Researcher: How can a nanobody grip a site that offers both greasy helical side chains and a strand with polar backbone groups to satisfy? The target is a bacterial HigB family toxin from a type II toxin-antitoxin system.

Target sequence: MSLPVNNEWETSLKAWYKITKAAKWEHLLDLRQTFPSADSVGTCIVFNIHGNKCRLITRINFKWQLVYTLHVLDHAEYDNGRWKNDCDCD

Starting nanobody: QVQLQESGGGLVQAGGSLRLSCAASGHTSSAHARGWFRQAPGKEREFVGAIIWLAGITSYADSVKDRFTISRDNAKNTVYLEMNNLKPEDTAVYYCAAGNMVIRGGKLFIPPHYWGQGTQVTVSS

The two are predicted to dock like this:
Amino acid sequence: MSLPVNNEWETSLKAWYKITKAAKWEHLLDLRQTFPSADSVGTCIVFNIHGNKCRLITRINFKWQLVYTLHVLDHAEYDNGRWKNDCDCD
Amino acid sequence: QVQLQESGGGLVQAGGSLRLSCAASGHTSSAHARGWFRQAPGKEREFVGAIIWLAGITSYADSVKDRFTISRDNAKNTVYLEMNNLKPEDTAVYYCAAGNMVIRGGKLFIPPHYWGQGTQVTVSS
Repeated sequence: MSLPVNNEWETSLKAWYKITKAAKWEHLLDLRQTFPSADSVGTCIVFNIHGNKCRLITRINFKWQLVYTLHVLDHAEYDNGRWKNDCDCD
Repeated sequence: QVQLQESGGGLVQAGGSLRLSCAASGHTSSAHARGWFRQAPGKEREFVGAIIWLAGITSYADSVKDRFTISRDNAKNTVYLEMNNLKPEDTAVYYCAAGNMVIRGGKLFIPPHYWGQGTQVTVSS
């Protein structure tokens, strides 16, 4: 599936980036104060962007303050679960 | 796999302008950041600027800030580097790159997974 060609998610992704860029989270609990719906799945942290219409799959190293984006998924791609292959979920 | 093809390089006089293009093809959904790097003869490849594809957020190296602009055309899956007020020190091979984005210390980085073949930009005095 190709990424959307319209700007539907742009405003929400910009907001996520602005907040995340400024954040200094020490662990998942800190992060969940900022993004209460964020969840950990294996080695990944999942953000809900633009309601449930976009899921942003990340890996975060709290020690080095690194945020890696792995996938930007629509609802159907998220539900099929193939992204979990990158998250060490077994 | 993502394939990247640069175009638009050439010879330009100092103070001039040039626009580079980078068209992407293949499975681009996992390479949601695009960027430009450059390499002058005898020097290390250096970061020029980047764009987060879906968010439209740009970041630039200090040396090109206010002179270079990155934009995108979603329909053509193409990123552009518009270079203004060019200086002889901008002479380099310019590479398009694609990958995931990394946020570190409040700054945006692209650890490049894919590279184009490069396009030469030469700025004469």

Modeller: The structures and binding effects here are all computed, not measured. Numbering is sequential along each chain, with no antibody scheme. In the binder's CDR3 loop, Met101 and Ile103 pair backbones with target Thr69 and Val67, while their side chains meet target Trp16. CDR2 lies against the helix bearing target Leu13 and Tyr17. Each mutant is compared with the reference, the best design so far.

Researcher: What does His32Asn do in CDR1?

Modeller: It is predicted to bind better and becomes the reference. Asparagine keeps histidine's hydrogen bond to target Thr69 but gives up its packing against Thr69 and Leu70, so the contacts don't explain the gain.

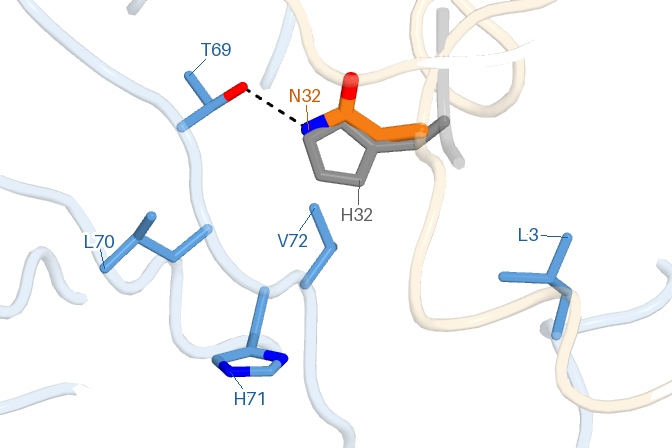
His32Asn, with the old side chain gray, the new one orange and target residues, including Thr69 and Leu70, blue. These views use one predicted model apiece and draw its polar contacts as dashes; the text counts only contacts that most of the models share.

Researcher: And Asn100Arg in CDR3?

Modeller: Predicted binding is worse. Asparagine only grazes target Thr69 and Leu70, whereas arginine rests on Leu70 and forms a salt bridge with target Asp86. However, binder Ile103 loses target Lys21, so fitting the long side chain may disturb the loop.

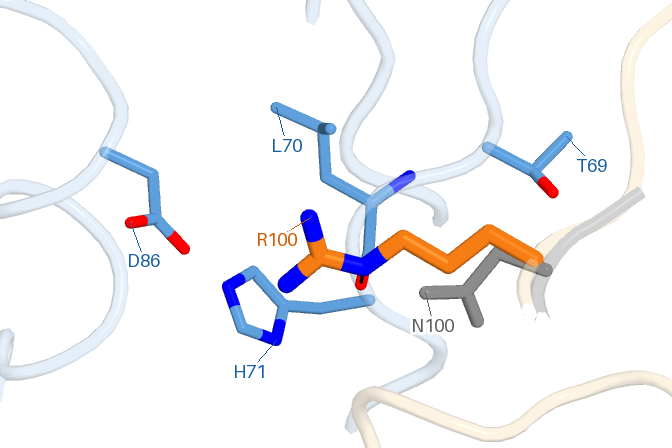
Asn100Arg beside target Thr69, Leu70 and Asp86.

Researcher: What about Ala55Arg/Val102Trp?

Modeller: This mutant is predicted to bind far worse. In the reference, alanine sits against target Leu13 and valine against target Tyr68. Their bulky replacements may crowd the interface, but the mutant cannot be placed reliably, and neither can be singled out.

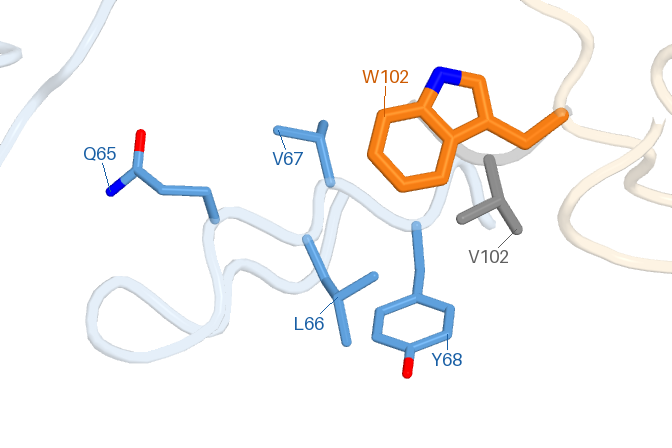
Val102Trp, overlaid on the reference pose, near target Leu66 and Tyr68.

Researcher: And Val102Met?

Modeller: It is predicted to bind about the same, so valine stays. Methionine keeps target Tyr68 and reaches Leu66, while binder Arg104 loses that same leucine, perhaps an even trade.

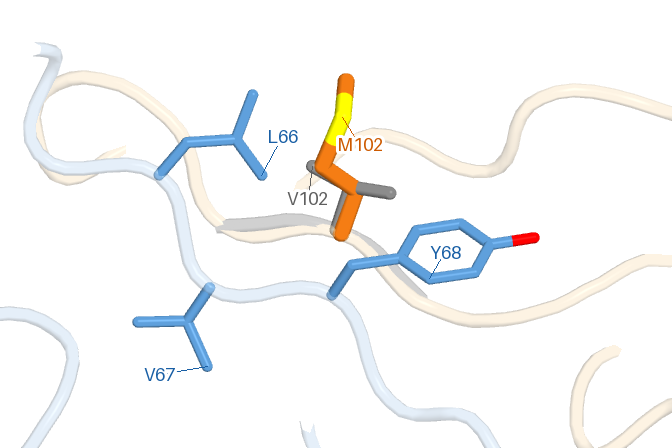
Val102Met with target Leu66, Val67 and Tyr68.

Researcher: How does Arg104Leu fare, further along CDR3?

Modeller: Predicted binding is essentially unchanged, and the reference stands. Either side chain leans on target Leu66, suggesting the charge is dispensable. Elsewhere, binder Asn100 gains strand contacts as Ile103 and Leu108 shed helix contacts.

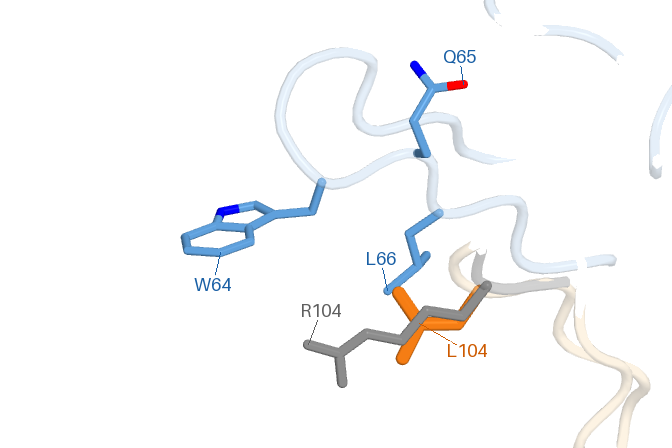
Arg104Leu near target Trp64, Gln65 and Leu66.

Researcher: What happens with Gly56Val/Pro111Asp?

Modeller: The pair is predicted to bind far better, and both are carried forward. In CDR2, valine only brushes target Glu10 and Lys14, as glycine does. In CDR3, proline has no lasting contact, but aspartate lies against target Tyr68 and hydrogen-bonds to it. A carboxylate suits a tyrosine hydroxyl, which could explain the gain, though neither mutation is isolated and binder Leu54 and Ala55 also gain packing.

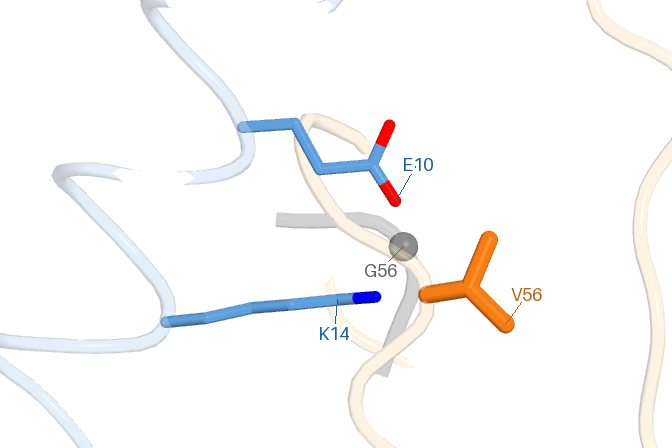
Gly56Val beside target Glu10 and Lys14.

Researcher: And Leu54Ser in CDR2?

Modeller: It is predicted to bind worse. Leucine nestles among target Leu3, Leu13 and Val72. Serine instead touches target Trp9 and hydrogen-bonds to the Pro4 backbone, apparently poor compensation for leaving that hydrophobic patch.

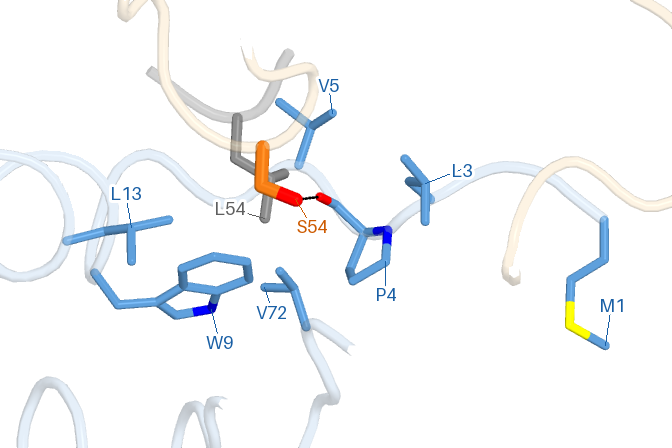
Leu54Ser among target Leu3, Pro4, Trp9, Leu13 and Val72.

Researcher: What of Ser29Tyr/Met101Val?

Modeller: Binding is expected to be worse. In CDR1, serine's hydrogen bond and packing with target Met1 give way to tyrosine's glancing contact with target Glu77. Valine preserves backbone pairing with target Thr69 but falls short of Trp16. Either loss could matter.

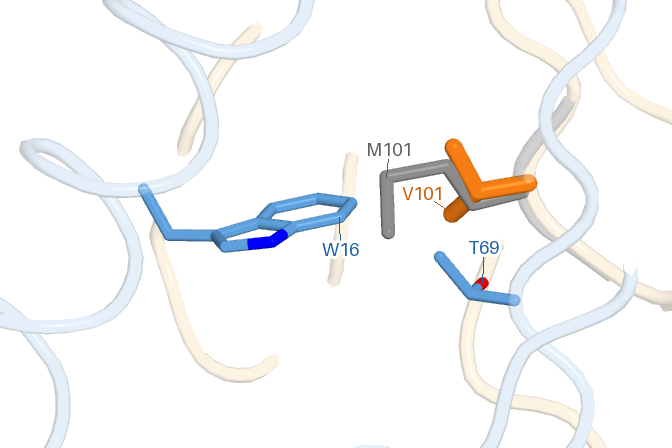
Met101Val with target Trp16 and Thr69.

Researcher: How about Asn100Met?

Modeller: The prediction is worse binding. In this reference, asparagine hydrogen-bonds to target Tyr68 and the backbone of Thr69 and Leu70. Methionine offers only packing, and binder Asp111 and His113 also lose their bonds to Tyr68. Asparagine seems to support a polar network.

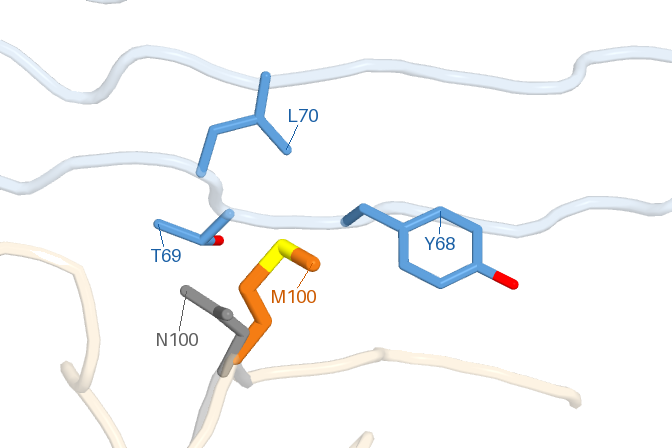
Asn100Met beside target Tyr68, Thr69 and Leu70.

Researcher: And Leu54Pro?

Modeller: That is predicted to bind far worse. Proline retains target Leu13 and Val72 but loses Leu3, and binder Ser29 lets go of target Met1. Proline's constrained backbone may also distort CDR2.

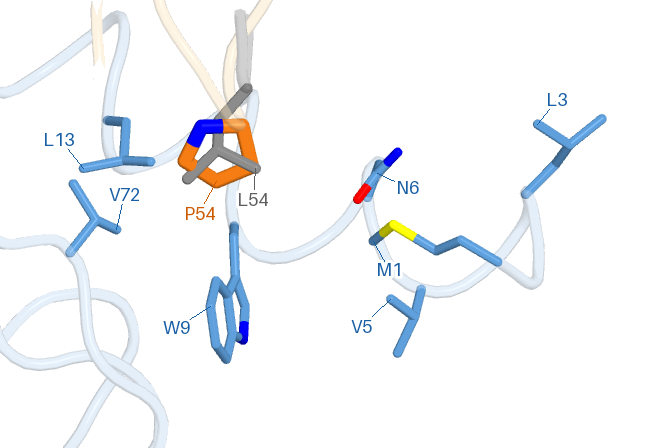
Leu54Pro near target Met1, Leu3, Leu13 and Val72.

Researcher: What does Leu54Phe/Leu108Phe do?

Modeller: It is predicted to bind worse. Binder Phe54 keeps target Leu13 and Val72 but misses Leu3, while Phe108 in CDR3 meets target Tyr68's helical counterpart at this site, Tyr17, just as leucine does. The rings seem to add bulk without finding new partners, though their separate effects are unknown.

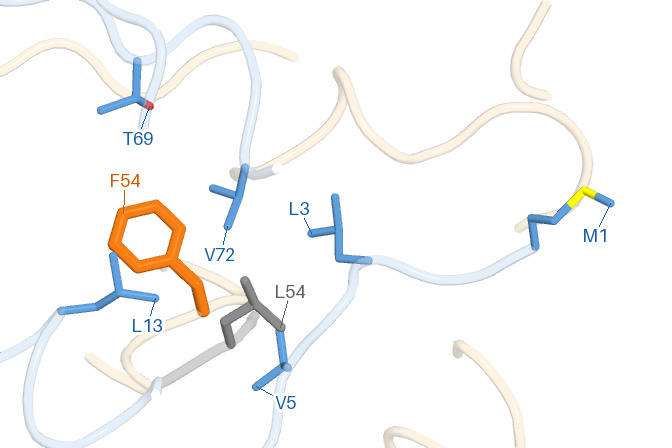
Leu54Phe with target Leu3, Leu13 and Val72.

Researcher: And Ala55Ser/Asp111Glu?

Modeller: Predicted binding is far worse. Serine loses alanine's packing against target Glu10 and Leu13. Glutamate still touches target Tyr68 but lacks aspartate's hydrogen bond, and binder Asn100 loses that tyrosine too. Added polarity at 55, added length at 111, or both may be responsible.

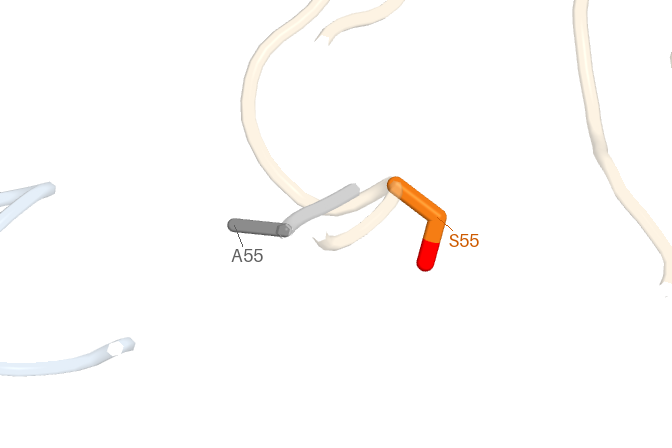
Ala55Ser, with the reference binder overlaid on the new pose and no target residue near enough to draw.

Researcher: What about Asn32Ile?

Modeller: This one is predicted to bind worse. Isoleucine contacts target Leu3 and Thr69, but its side chain cannot replace asparagine's hydrogen bond to the Thr69 backbone. Binder Asn100 also loses target Tyr68. A small polar residue seems the better fit.

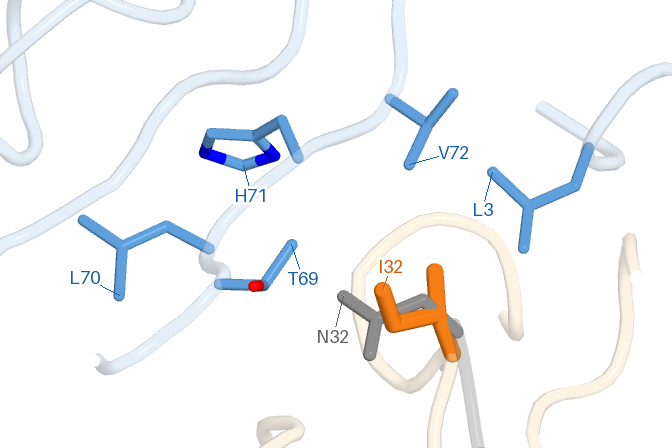
Asn32Ile near target Leu3, Thr69 and Val72.

Researcher: How does Met101Phe/Arg104Leu compare?

Modeller: It is predicted to bind better and becomes the reference. Phenylalanine keeps methionine's contacts with target Trp16 and Thr69, and its backbone gains a hydrogen bond to Thr69. Leucine settles onto target Leu66, which arginine only skims in the outgoing reference, and binder Gly105 now pairs backbones with target Gln65. Arg104Leu alone is neutral in an earlier background, which hints that the ring matters, but the mutations may cooperate.

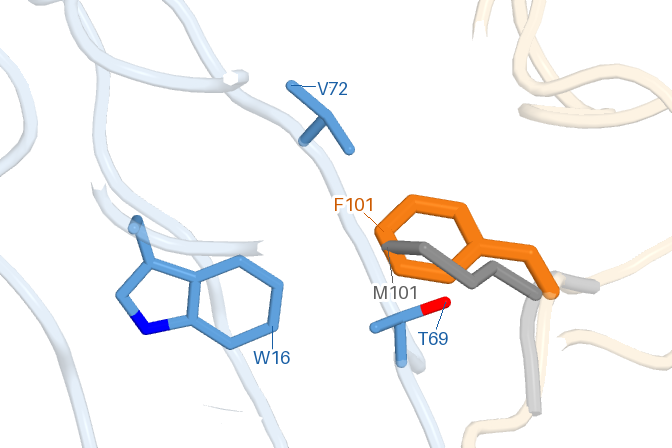
Met101Phe beside target Trp16, Thr69 and Val72.

Researcher: And Asn100Tyr/Ile103Phe?

Modeller: Together they are predicted to bind far worse. Tyrosine lies against target Tyr68 and Leu70 but forfeits asparagine's bonds to the strand backbone. Phenylalanine keeps most of isoleucine's contacts, exchanging packing with target Lys21 for Val67. The lost hydrogen bonds are a plausible cause, though crowding at 103 remains possible.

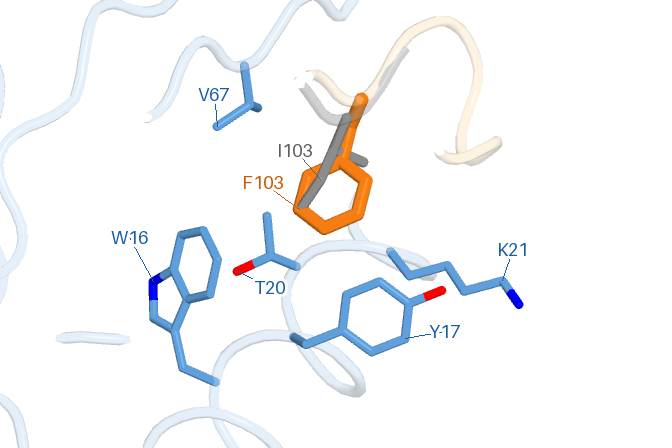
Ile103Phe among target Trp16, Tyr17, Thr20, Lys21 and Val67.

Researcher: What happens with Phe101Leu/Val102Ser?

Modeller: Binding is predicted to be far worse. Leucine stays paired with target Thr69 but loses Trp16, while serine scarcely reaches target Leu66 and Tyr68, which valine covers. Hydrophobic packing thus appears to suffer on both sides of the paired backbone.

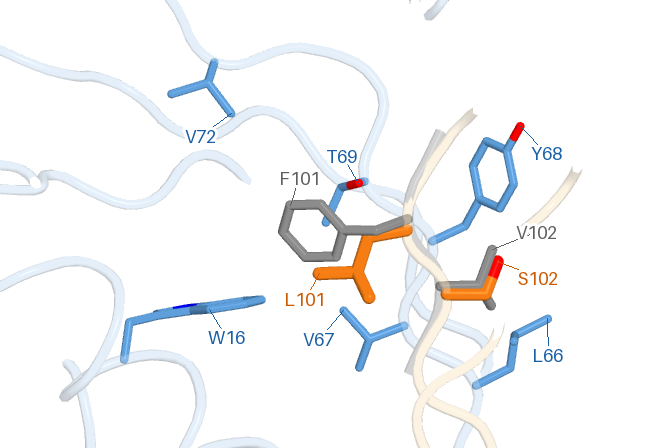
Phe101Leu/Val102Ser with target Trp16, Leu66, Tyr68 and Thr69.

Researcher: And Phe101Leu alone?

Modeller: It is predicted to bind worse. Backbone pairing with target Thr69 survives, but contact with Trp16 goes, as it does with valine here. The steeper fall of the double mutant suggests that Val102Ser carries its own cost.

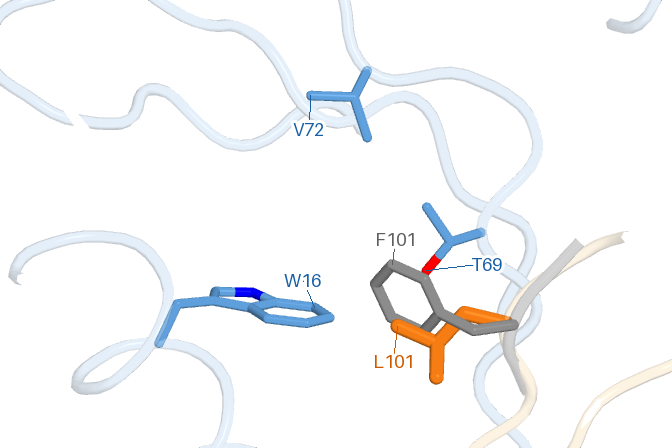
Phe101Leu beside target Trp16, Thr69 and Val72.

Researcher: What about Phe101Leu/Gly106Glu?

Modeller: This mutant is also predicted to bind worse. Leucine again misses target Trp16. In CDR3, glycine grazes target Lys21, and glutamate merely skirts Lys21 and Lys24, with no salt bridge and no evident rescue.

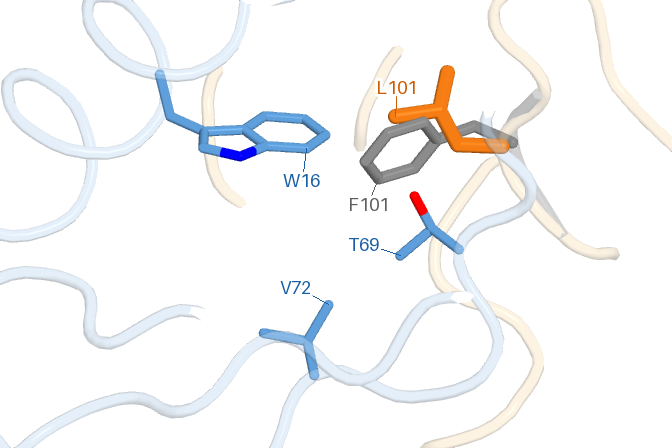
Phe101Leu in the double mutant, near target Trp16, Thr69 and Val72.

Researcher: Which design is best overall?

Modeller: His32Asn/Gly56Val/Met101Phe/Arg104Leu/Pro111Asp, which is predicted to bind far better than the start and has a confidently modelled interface.

Final sequence: QVQLQESGGGLVQAGGSLRLSCAASGHTSSANARGWFRQAPGKEREFVGAIIWLAVITSYADSVKDRFTISRDNAKNTVYLEMNNLKPEDTAVYYCAAGNFVILGGKLFIDPHYWGQGTQVTVSS

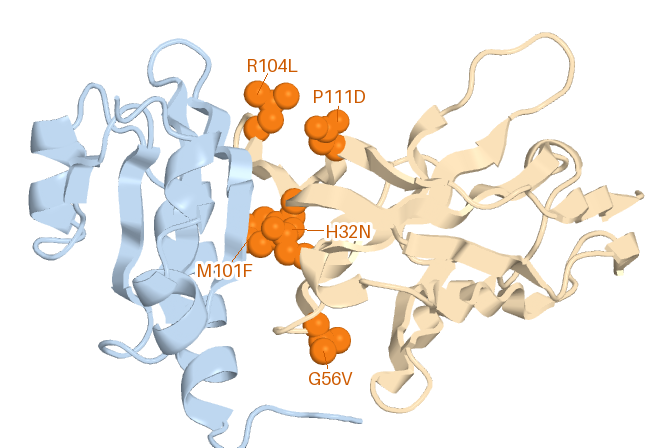
The final complex, with the target pale blue, the binder pale orange and side chains that differ from the start as orange spheres.

Researcher: So what does this target want from a binder?

Modeller: The predictions favor a CDR3 whose backbone pairs with the target strand at Gln65, Val67 and Thr69, flanked by hydrophobic side chains. Binder Phe101 reaches target Trp16, binder Ile103 fits against the helix, and binder Val102 and Leu104 cover target Leu66.

They also favor short polar side chains nearby: binder Asn32 and Asn100 for the strand backbone, and Asp111, which arrives together with Val56, for target Tyr68. In CDR2, they prefer modest nonpolar residues, Leu54 and Ala55.

They argue against serine or proline at 54, isoleucine at 32, larger replacements for Asn100, serine at 102, and side chains at 101 that fall short of target Trp16. A new contact, even a salt bridge, need not improve predicted binding when existing ones are lost.